Mutations in a nanobody designed against RelE

The target was the addiction module toxin RelE from Lactobacillaceae.

Target sequence: MYAVKYEPQFKKDYKKFKKDHPELIKDFKNTVNQLVNKGKVGDGYDLHPLDKRGGNCSGHFDYHLSDGKVDVVVIYKPHKTNPIIRLVRIGNHGDLFEGKETY

Starting nanobody, numbered sequentially along the chain: QVQLVEYGGGSVQAGGYLRLSCVASGSTSSIYLTGWYRQAPGKERELVASIHSDGRTFYADSVKGRFTISRDNAKNTVYLQMNSLKPEDTAVYYCAALSVVSFSSAYWGQGTQVTVSS

Backbone model:
């Protein structure tokens, strides 16, 4: 079993996600259950390694809710050695650019 | 650190075309998502198009079929081909990039003006 941790920016993203897409909350919670139990999401979520073609292997992944019908992406990073997964971002492609720097 | 510079802005008549370039320098190998935003006077900026490092693209509904985003990795450049331009496309266009080093904030260019007259 994996522990799921939420980055501060993910918590902000999630508030907007709940407001914009209340119909997808169940689908998202289902993906968290898969992450807890299996450490990854299933084939129906269009899972991709982040940066694979950029030549930088950062260990992050992205997946899509709603079978891709609605633009909602989740970014997560598994810990290299511990059964820990960090949820980093959730939102549409515009939301991803609107995150805030921590000063 | 990543620096972004936009090129290719200008004035055209409605129905015309322009191609914008976003040239990235610095730690460019860590970039996973690059996007074009635009901001018209008195409006909030909006995402126009984006491209993942693996080539997946996204477009705003208002530009689908008219705009195409592409990337040349050898030149560290992302392009926005804008066809069938309309006066409502008039805005400052900004390039933005997200890096796996700084997930919560984007790098932004200074912007380039696009003006479409009827």
């Amino acid at each position: 079993m994996y522990a799921v941790k939420y980055e501060p920016q993910f918590k902000k993203d999630y508030k907007k996600f709940k407001k914009d897409h209340p119909e997808l909350i169940k689908d998202f919670k289902n993906t968290v259950n898969q992450l807890v139990n299996k450490g990854k999401v299933g084939d129906g979520y269009d899972l991709h390694p982040l940066d694979k073609r950029g030549g930088n292997c950062s260990g992050h992944f992205d997946y899509h809710l709603s079978d891709g019908k609605v633009d909602v992406v989740v970014i997560y990073k598994p810990h290299k050695t511990n059964p820990i997964i960090r949820l980093v971002r959730i939102g549409n492609h515009g939301d991803l650019f609107e995150g805030k720097e921590t000063y | 650190q990543v620096q972004l510079v936009e090129y290719g802005g200008g004035s055209v008549q409605a129905g015309g075309y322009l191609r914008l370039s976003c040239v990235a320098s610095g730690s460019t190998s860590s970039i996973y998502l690059t996007g074009w935003y635009r901001q018209a006077p008195g409006k909030e900026r909006e995402l126009v198009a984006s491209i993942h490092s693996d080539g997946r693209t996204f477009y705003a509904d208002s530009v689908k079929g008219r705009f195409t985003i592409s990337r040349d990795n050898a030149k560290n450049t992302v392009y926005l081909q804008m066809n069938s331009l309309k006066p409502e496309d008039t805005a400052v266009y900004y390039c933005a990039a997200l890096s796996v080093v700084s997930f919560s904030s984007a790098y932004w260019g200074q912007g380039t003006q696009v003006t479409v007259s009827s």

All structures and binding effects were computer predictions, not measurements.

1. The first candidate combined p.Phe58Tyr, p.Ala96Leu and p.Ser104Tyr. The replaced binder residues had contacted target Asp71/His93, Phe97 and Gln9/Lys100, respectively. The predicted grip loosened greatly. No reliable complex emerged; larger side chains may have crowded the interface, and the starting design was kept.

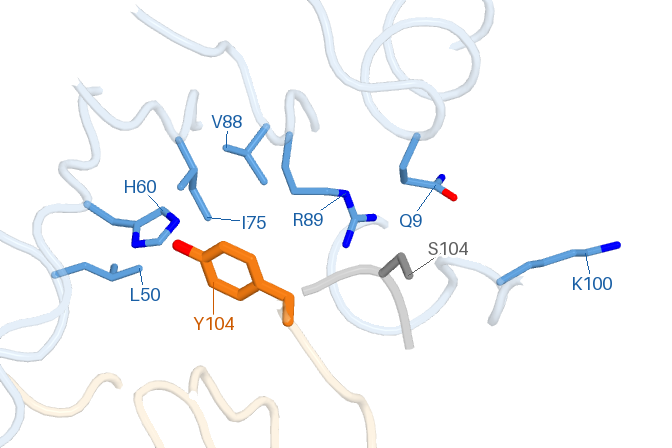
p.Ser104Tyr overlaid on the earlier pose near target Gln9 and Lys100 (old side chain gray, new orange, target blue). Here and below, any dashes link polar atoms that lie close in one sampled model; a bond that most other predictions lack is treated as absent in the text.

2. Mutations p.Gly35Val, p.Asp54Gln and p.Ala97Phe replaced residues that grazed target Phe97 (binder positions 35 and 97) or His48 and Arg53 (position 54). Their predicted effect was reduced binding. The pose was uncertain, perhaps because space near target Phe97 was limited.

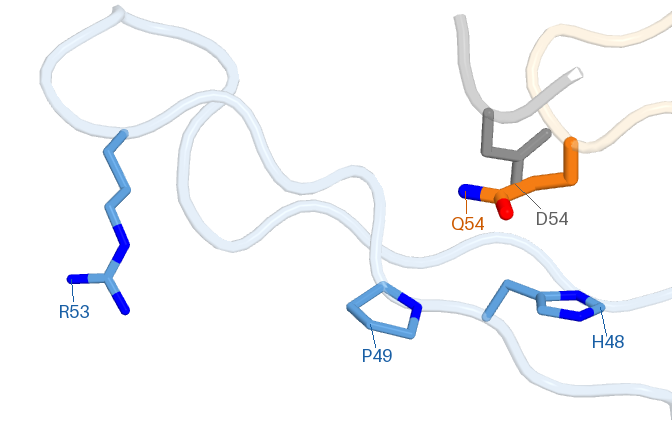
p.Asp54Gln with target His48, Pro49 and Arg53.

3. This candidate carried p.Ser102Met, p.Phe103Leu and p.Ser104Thr in CDR3. Binder Ser102 had lacked stable contacts, Phe103 had lain against target Leu50, His60 and Val88, and Ser104 against Gln9 and Lys100. The predicted binder was much better and became the best design so far. Its Met102 reached target Tyr103, Leu103 kept a backbone hydrogen bond to target Arg89, and Thr104 bonded to target Glu101's backbone. Added contact with the target's C-terminal tail plausibly helped.

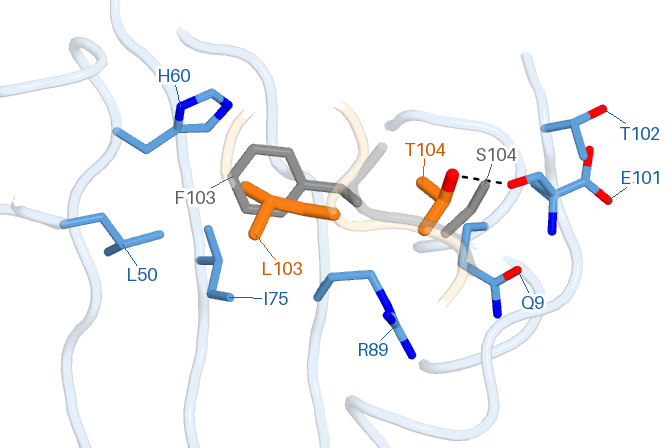
p.Phe103Leu and p.Ser104Thr with target Leu50, His60, Arg89 and Glu101.

4. Mutations p.Asp54Val and p.Val100Ile altered a marginal contact with target His48 and packing against target Ser58, respectively. The modelled grip loosened sharply relative to candidate 3. Without a dependable pose, neither mutation could be singled out.

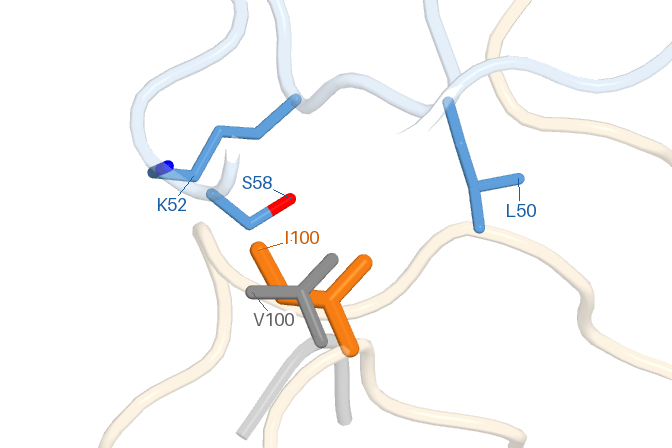
p.Val100Ile with target Leu50, Lys52 and Ser58.

5. In p.Gly35Met with p.Val100Phe, the original residues had skimmed target Phe97 and rested on target Ser58, respectively. The computed effect was a large reduction in binding. No credible pose formed, possibly because one or both replacements were too bulky.

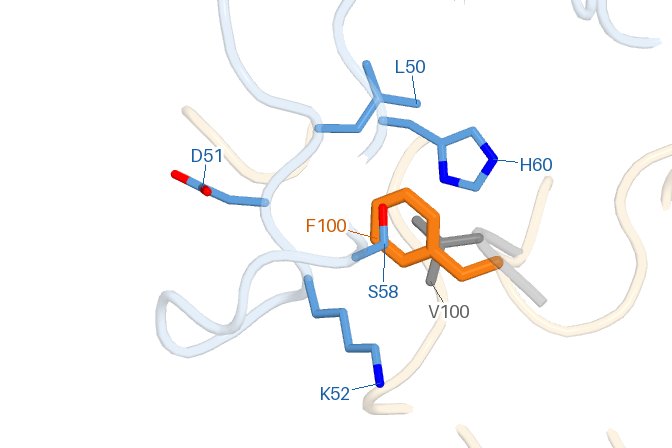
p.Val100Phe overlaid on the earlier pose near target Leu50, Ser58 and His60.

6. Mutations p.Ile31Thr and p.Ala106Pro replaced an isoleucine brushing target Asp51–Arg53 and an alanine against target Phe97. They made a poorer predicted binder. The proline still met target Phe97, but binder Arg45 lost its salt bridge to target Glu98, and binder Thr104 its bond to Glu101's backbone. Proline may have distorted the end of CDR3.

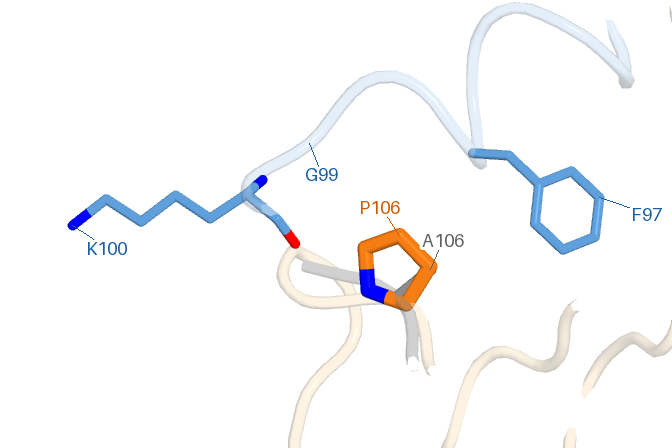
p.Ala106Pro with target Phe97, Gly99 and Lys100.

7. This candidate combined p.Ile31Tyr, p.Ser105Thr and p.Ala106Ser. The old residues had grazed target Asp51–Arg53, grazed Gly99/Glu101 and packed against Phe97, respectively. The predicted grip loosened. Binder Ser106 gained backbone hydrogen bonds to the target, but binder Leu47 and Ser50 left target Phe97, and Arg45 exchanged target Glu98 for Glu101. The new bonds apparently did not offset poorer burial of that aromatic ring.

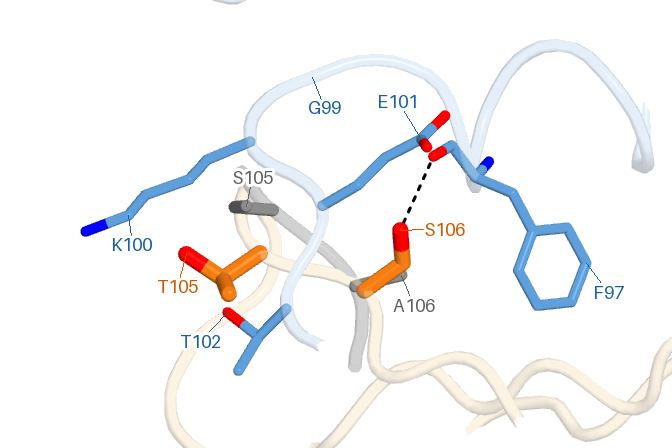
p.Ala106Ser and p.Ser105Thr with target Phe97, Lys100 and Thr102.

8. Mutations p.Ser30Thr and p.Ile31Leu changed light contacts with target Asp51–Arg53, while p.Arg56Lys replaced an arginine that lay against target His48 and formed a salt bridge with Asp62. Predicted binding fell steeply. The pose was unresolved; lysine kept the charge but may not have matched arginine's flat, branched end.

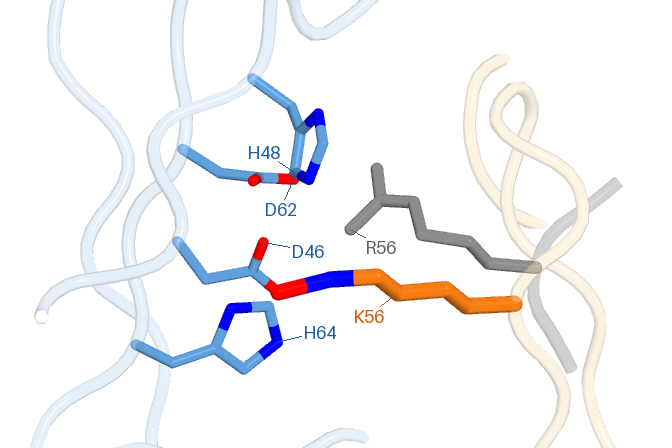
p.Arg56Lys with target His48, Asp62 and His64.

9. Mutations p.Ile31Asp, p.Arg56Tyr and p.Leu98Asn replaced residues facing target Asp51–Arg53, His48/Asp62 and Leu96/Phe97, respectively. The predicted binder was far poorer. No reliable complex emerged, consistent with removing a salt bridge and placing a polar amide against a hydrophobic patch.

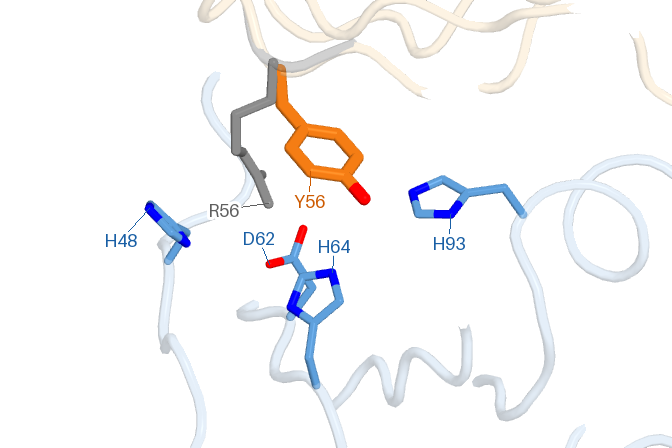
p.Arg56Tyr overlaid on the earlier pose near target His48 and Asp62.

10. This candidate carried p.Ile31Tyr, p.Tyr32Glu and p.Leu33Val in CDR1. Beside the lightly engaged Ile31, binder Tyr32 had contacted target Leu50, Ile75 and Asp62, and Leu33 had covered target His93, Leu96 and Phe97. The modelled grip loosened greatly. The pose was uncertain; glutamate probably suited neither the hydrophobic nor the acidic neighbours.

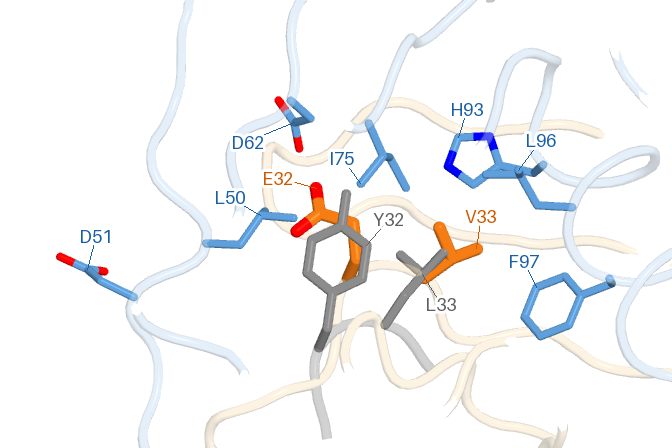
p.Tyr32Glu and p.Leu33Val with target Leu50, Asp62, Ile75 and Phe97.

11. Mutations p.Thr28Ile, p.Tyr32Ser and p.Arg56Thr replaced a residue backbone-bonded to target Arg53 and two partners of target Asp62. The computed effect was a large reduction in binding. No dependable pose formed, perhaps because the short replacements could neither reach target Asp62 nor cover Leu50.

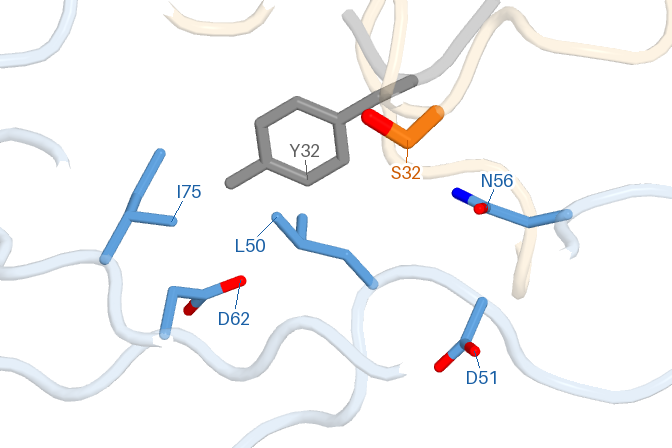
p.Tyr32Ser with target Leu50, Asp62 and Ile75.

12. Mutations p.Ser29Ile and p.Ser53Gly replaced serines hydrogen-bonded to the backbones of target Arg53 and Asp51, respectively. They made a much poorer predicted binder. Neither new residue held a stable contact, and binder Tyr32 lost target Leu50 and Asp62, suggesting that the serines had helped secure this target loop.

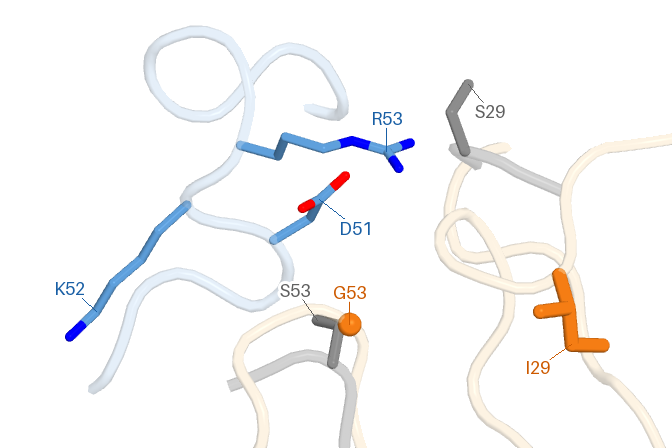
p.Ser53Gly and p.Ser29Ile with target Asp51, Lys52 and Arg53.

13. In p.Tyr32Trp with p.Thr104Glu, the tyrosine had hydrogen-bonded to target Asp62 and the threonine to the backbones of target Lys100 and Glu101. The predicted grip loosened. Tryptophan additionally reached target Leu96, but the bonds to Asp62 and Glu101 disappeared. The new glutamate may also have been repelled by target Glu101.

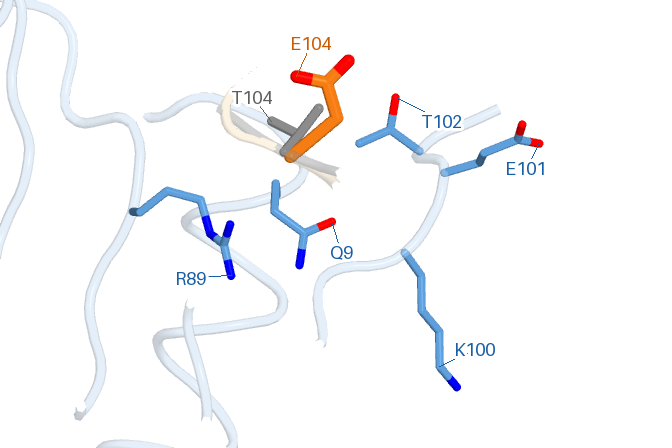
p.Thr104Glu with target Gln9, Lys100 and Glu101.

14. This candidate combined p.Tyr32Val, p.Val100Ile and p.Thr104Ser. The old residues had contacted target Leu50/Asp62/Ile75, Ser58 and Gln9/Lys100/Glu101, respectively. Predicted binding improved on candidate 3, making this the best design so far. Binder Val32 met target Leu50 and Asp51, Ile100 extended to target Leu50 and His60, and Ser104 preserved threonine's contacts. Aliphatic packing around target Leu50 plausibly helped. Candidate 4 had also carried p.Val100Ile, so its result probably reflected p.Asp54Val or the surrounding sequence.

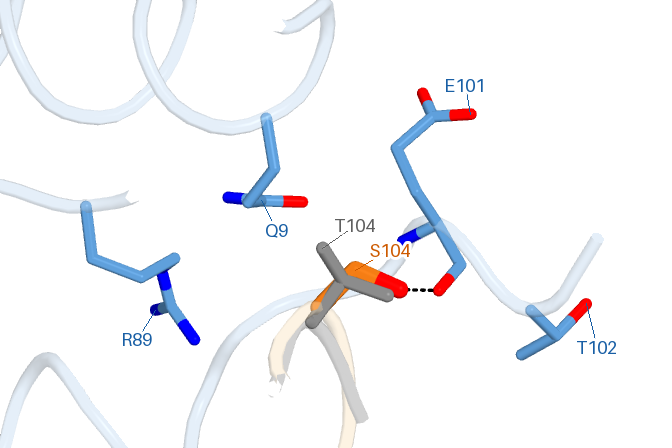
p.Thr104Ser with target Gln9, Arg89 and Glu101.

15. Mutations p.Ser29Trp and p.Phe58Gln replaced a serine backbone-bonded to target Arg53 and a phenylalanine against target Asp71 and His93. The predicted binder was better and succeeded candidate 14. Tryptophan kept the backbone bond, glutamine still met target His93, and binder Leu33 and His52 regained contact with that histidine. Its closer enclosure may have explained the gain.

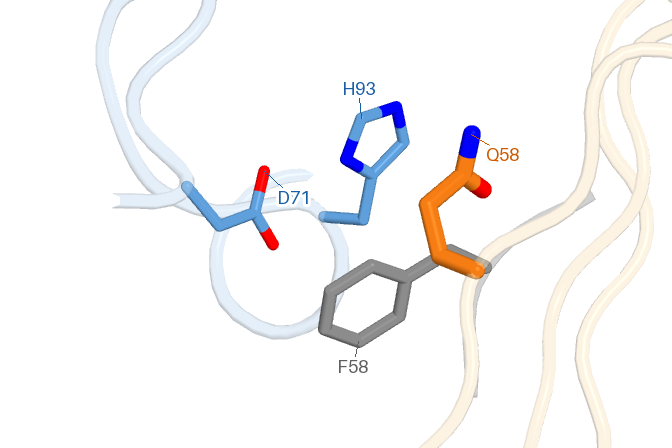
p.Phe58Gln with target Asp71 and His93.

16. Mutations p.Val32Tyr, p.Gln58Phe and p.Ile100Val restored starting residues at positions contacting target Leu50/Asp51, His93 and Leu50/Ser58/His60, respectively. The modelled grip loosened sharply relative to candidate 15. Tyrosine recovered its bond to target Asp62, but valine missed target His60, and binder Trp29 lost its bond to target Arg53. The three replaced residues evidently mattered as a set, although their individual contributions were unknown.

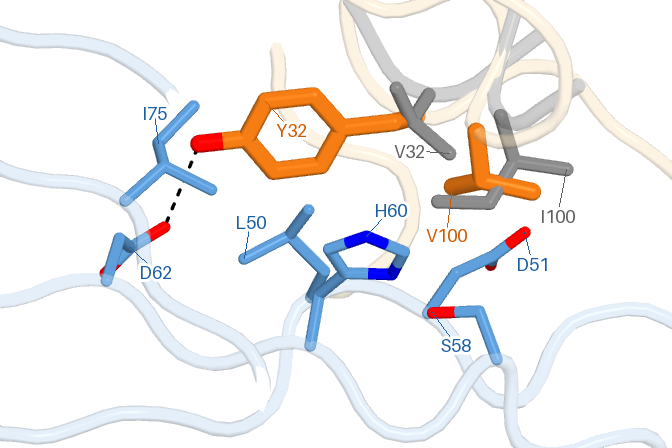
p.Ile100Val and p.Val32Tyr with target Leu50, His60, Asp62 and Ile75.

17. Mutations p.Thr34Arg, p.Met102Phe and p.Ala106Leu replaced residues that grazed target Phe97, lay against Tyr103 and packed against Phe97, respectively. The computed effect was a large reduction in binding. No credible pose formed, again suggesting crowding near target Phe97.

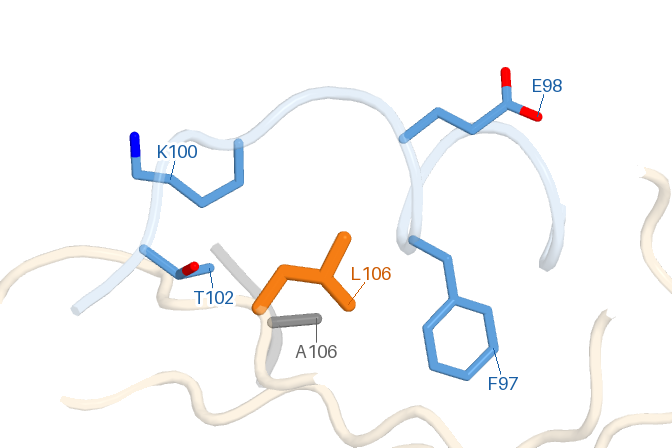
p.Ala106Leu with target Phe97, Glu98 and Lys100.

18. This candidate carried p.Ser53Tyr, p.Val101Phe and p.Ser105Asn. Binder Ser53 had hydrogen-bonded to target Asp51 and touched Arg53, while the other two had only skimmed the target, mostly its tail. The predicted binder was far poorer. Tyrosine engaged target Pro49 and Leu50 instead, and the other replacements added little. Losing the Asp51 bond was a plausible cause.

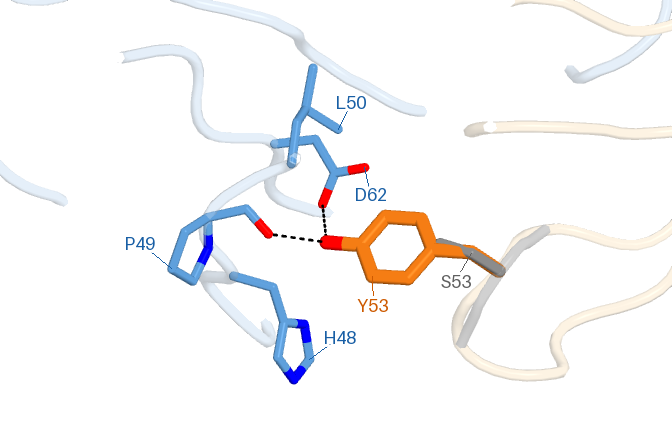
p.Ser53Tyr near target Pro49 and Leu50, with the earlier binder overlaid on the new pose.

19. Mutations p.Thr28Ala and p.Thr34Ile changed faint contacts with target Arg53 and Phe97, while p.Ser53Phe removed the hydroxyl bonded to target Asp51. The predicted grip loosened greatly. Phenylalanine only brushed target Asp51, and binder Met102 lost target Tyr103. As in candidates 12 and 18, the result suggested that binder position 53 needed a small hydrogen-bond donor.

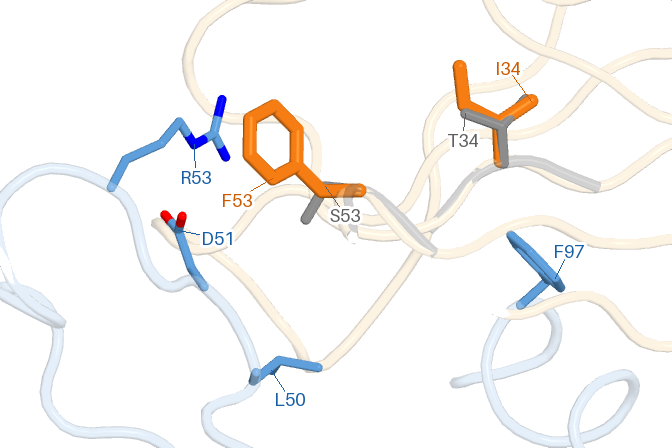
p.Ser53Phe and p.Thr34Ile with target Asp51, Arg53 and Phe97.

Candidate 15 was the best overall and was predicted to bind far better than the starting design. It carried p.Ser29Trp, p.Tyr32Val, p.Phe58Gln, p.Val100Ile, p.Ser102Met and p.Phe103Leu, with position 104 back at serine.

Final sequence: QVQLVEYGGGSVQAGGYLRLSCVASGSTWSIVLTGWYRQAPGKERELVASIHSDGRTQYADSVKGRFTISRDNAKNTVYLQMNSLKPEDTAVYYCAALSIVMLSSAYWGQGTQVTVSS

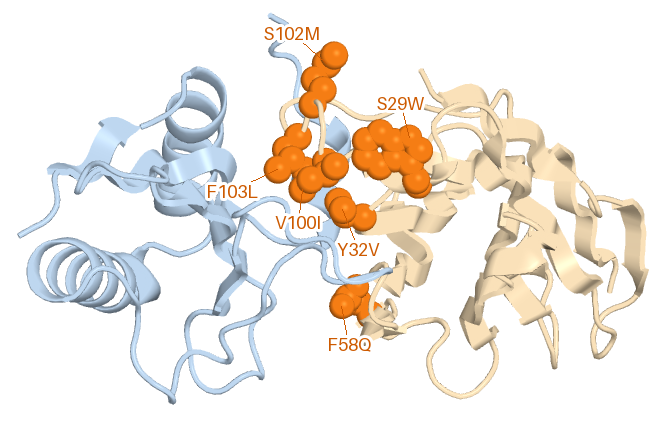
The final complex, with the target pale blue, the binder pale orange and the changed side chains as orange spheres.

The predictions favored enclosing target Phe97 and its helix with binder Leu33, Tyr37, Leu47 and Leu98, alongside small Gly35, Ala96 and Ala106. They also favored aliphatic residues at binder positions 32, 100 and 103 around target Leu50, Met102 against target Tyr103, and serine or threonine at 104 bonding to the target's tail. Polar anchors paired binder Arg45 with target Glu98, Arg56 with Asp62, and Ser53 with Asp51, while binder His52 and Gln58 met target His93.

The predictions disfavored added bulk near target Phe97, acidic residues at binder positions 32 and 104, and replacing binder Ser53 or Arg56. Because every candidate combined mutations, these preferences remained inferences.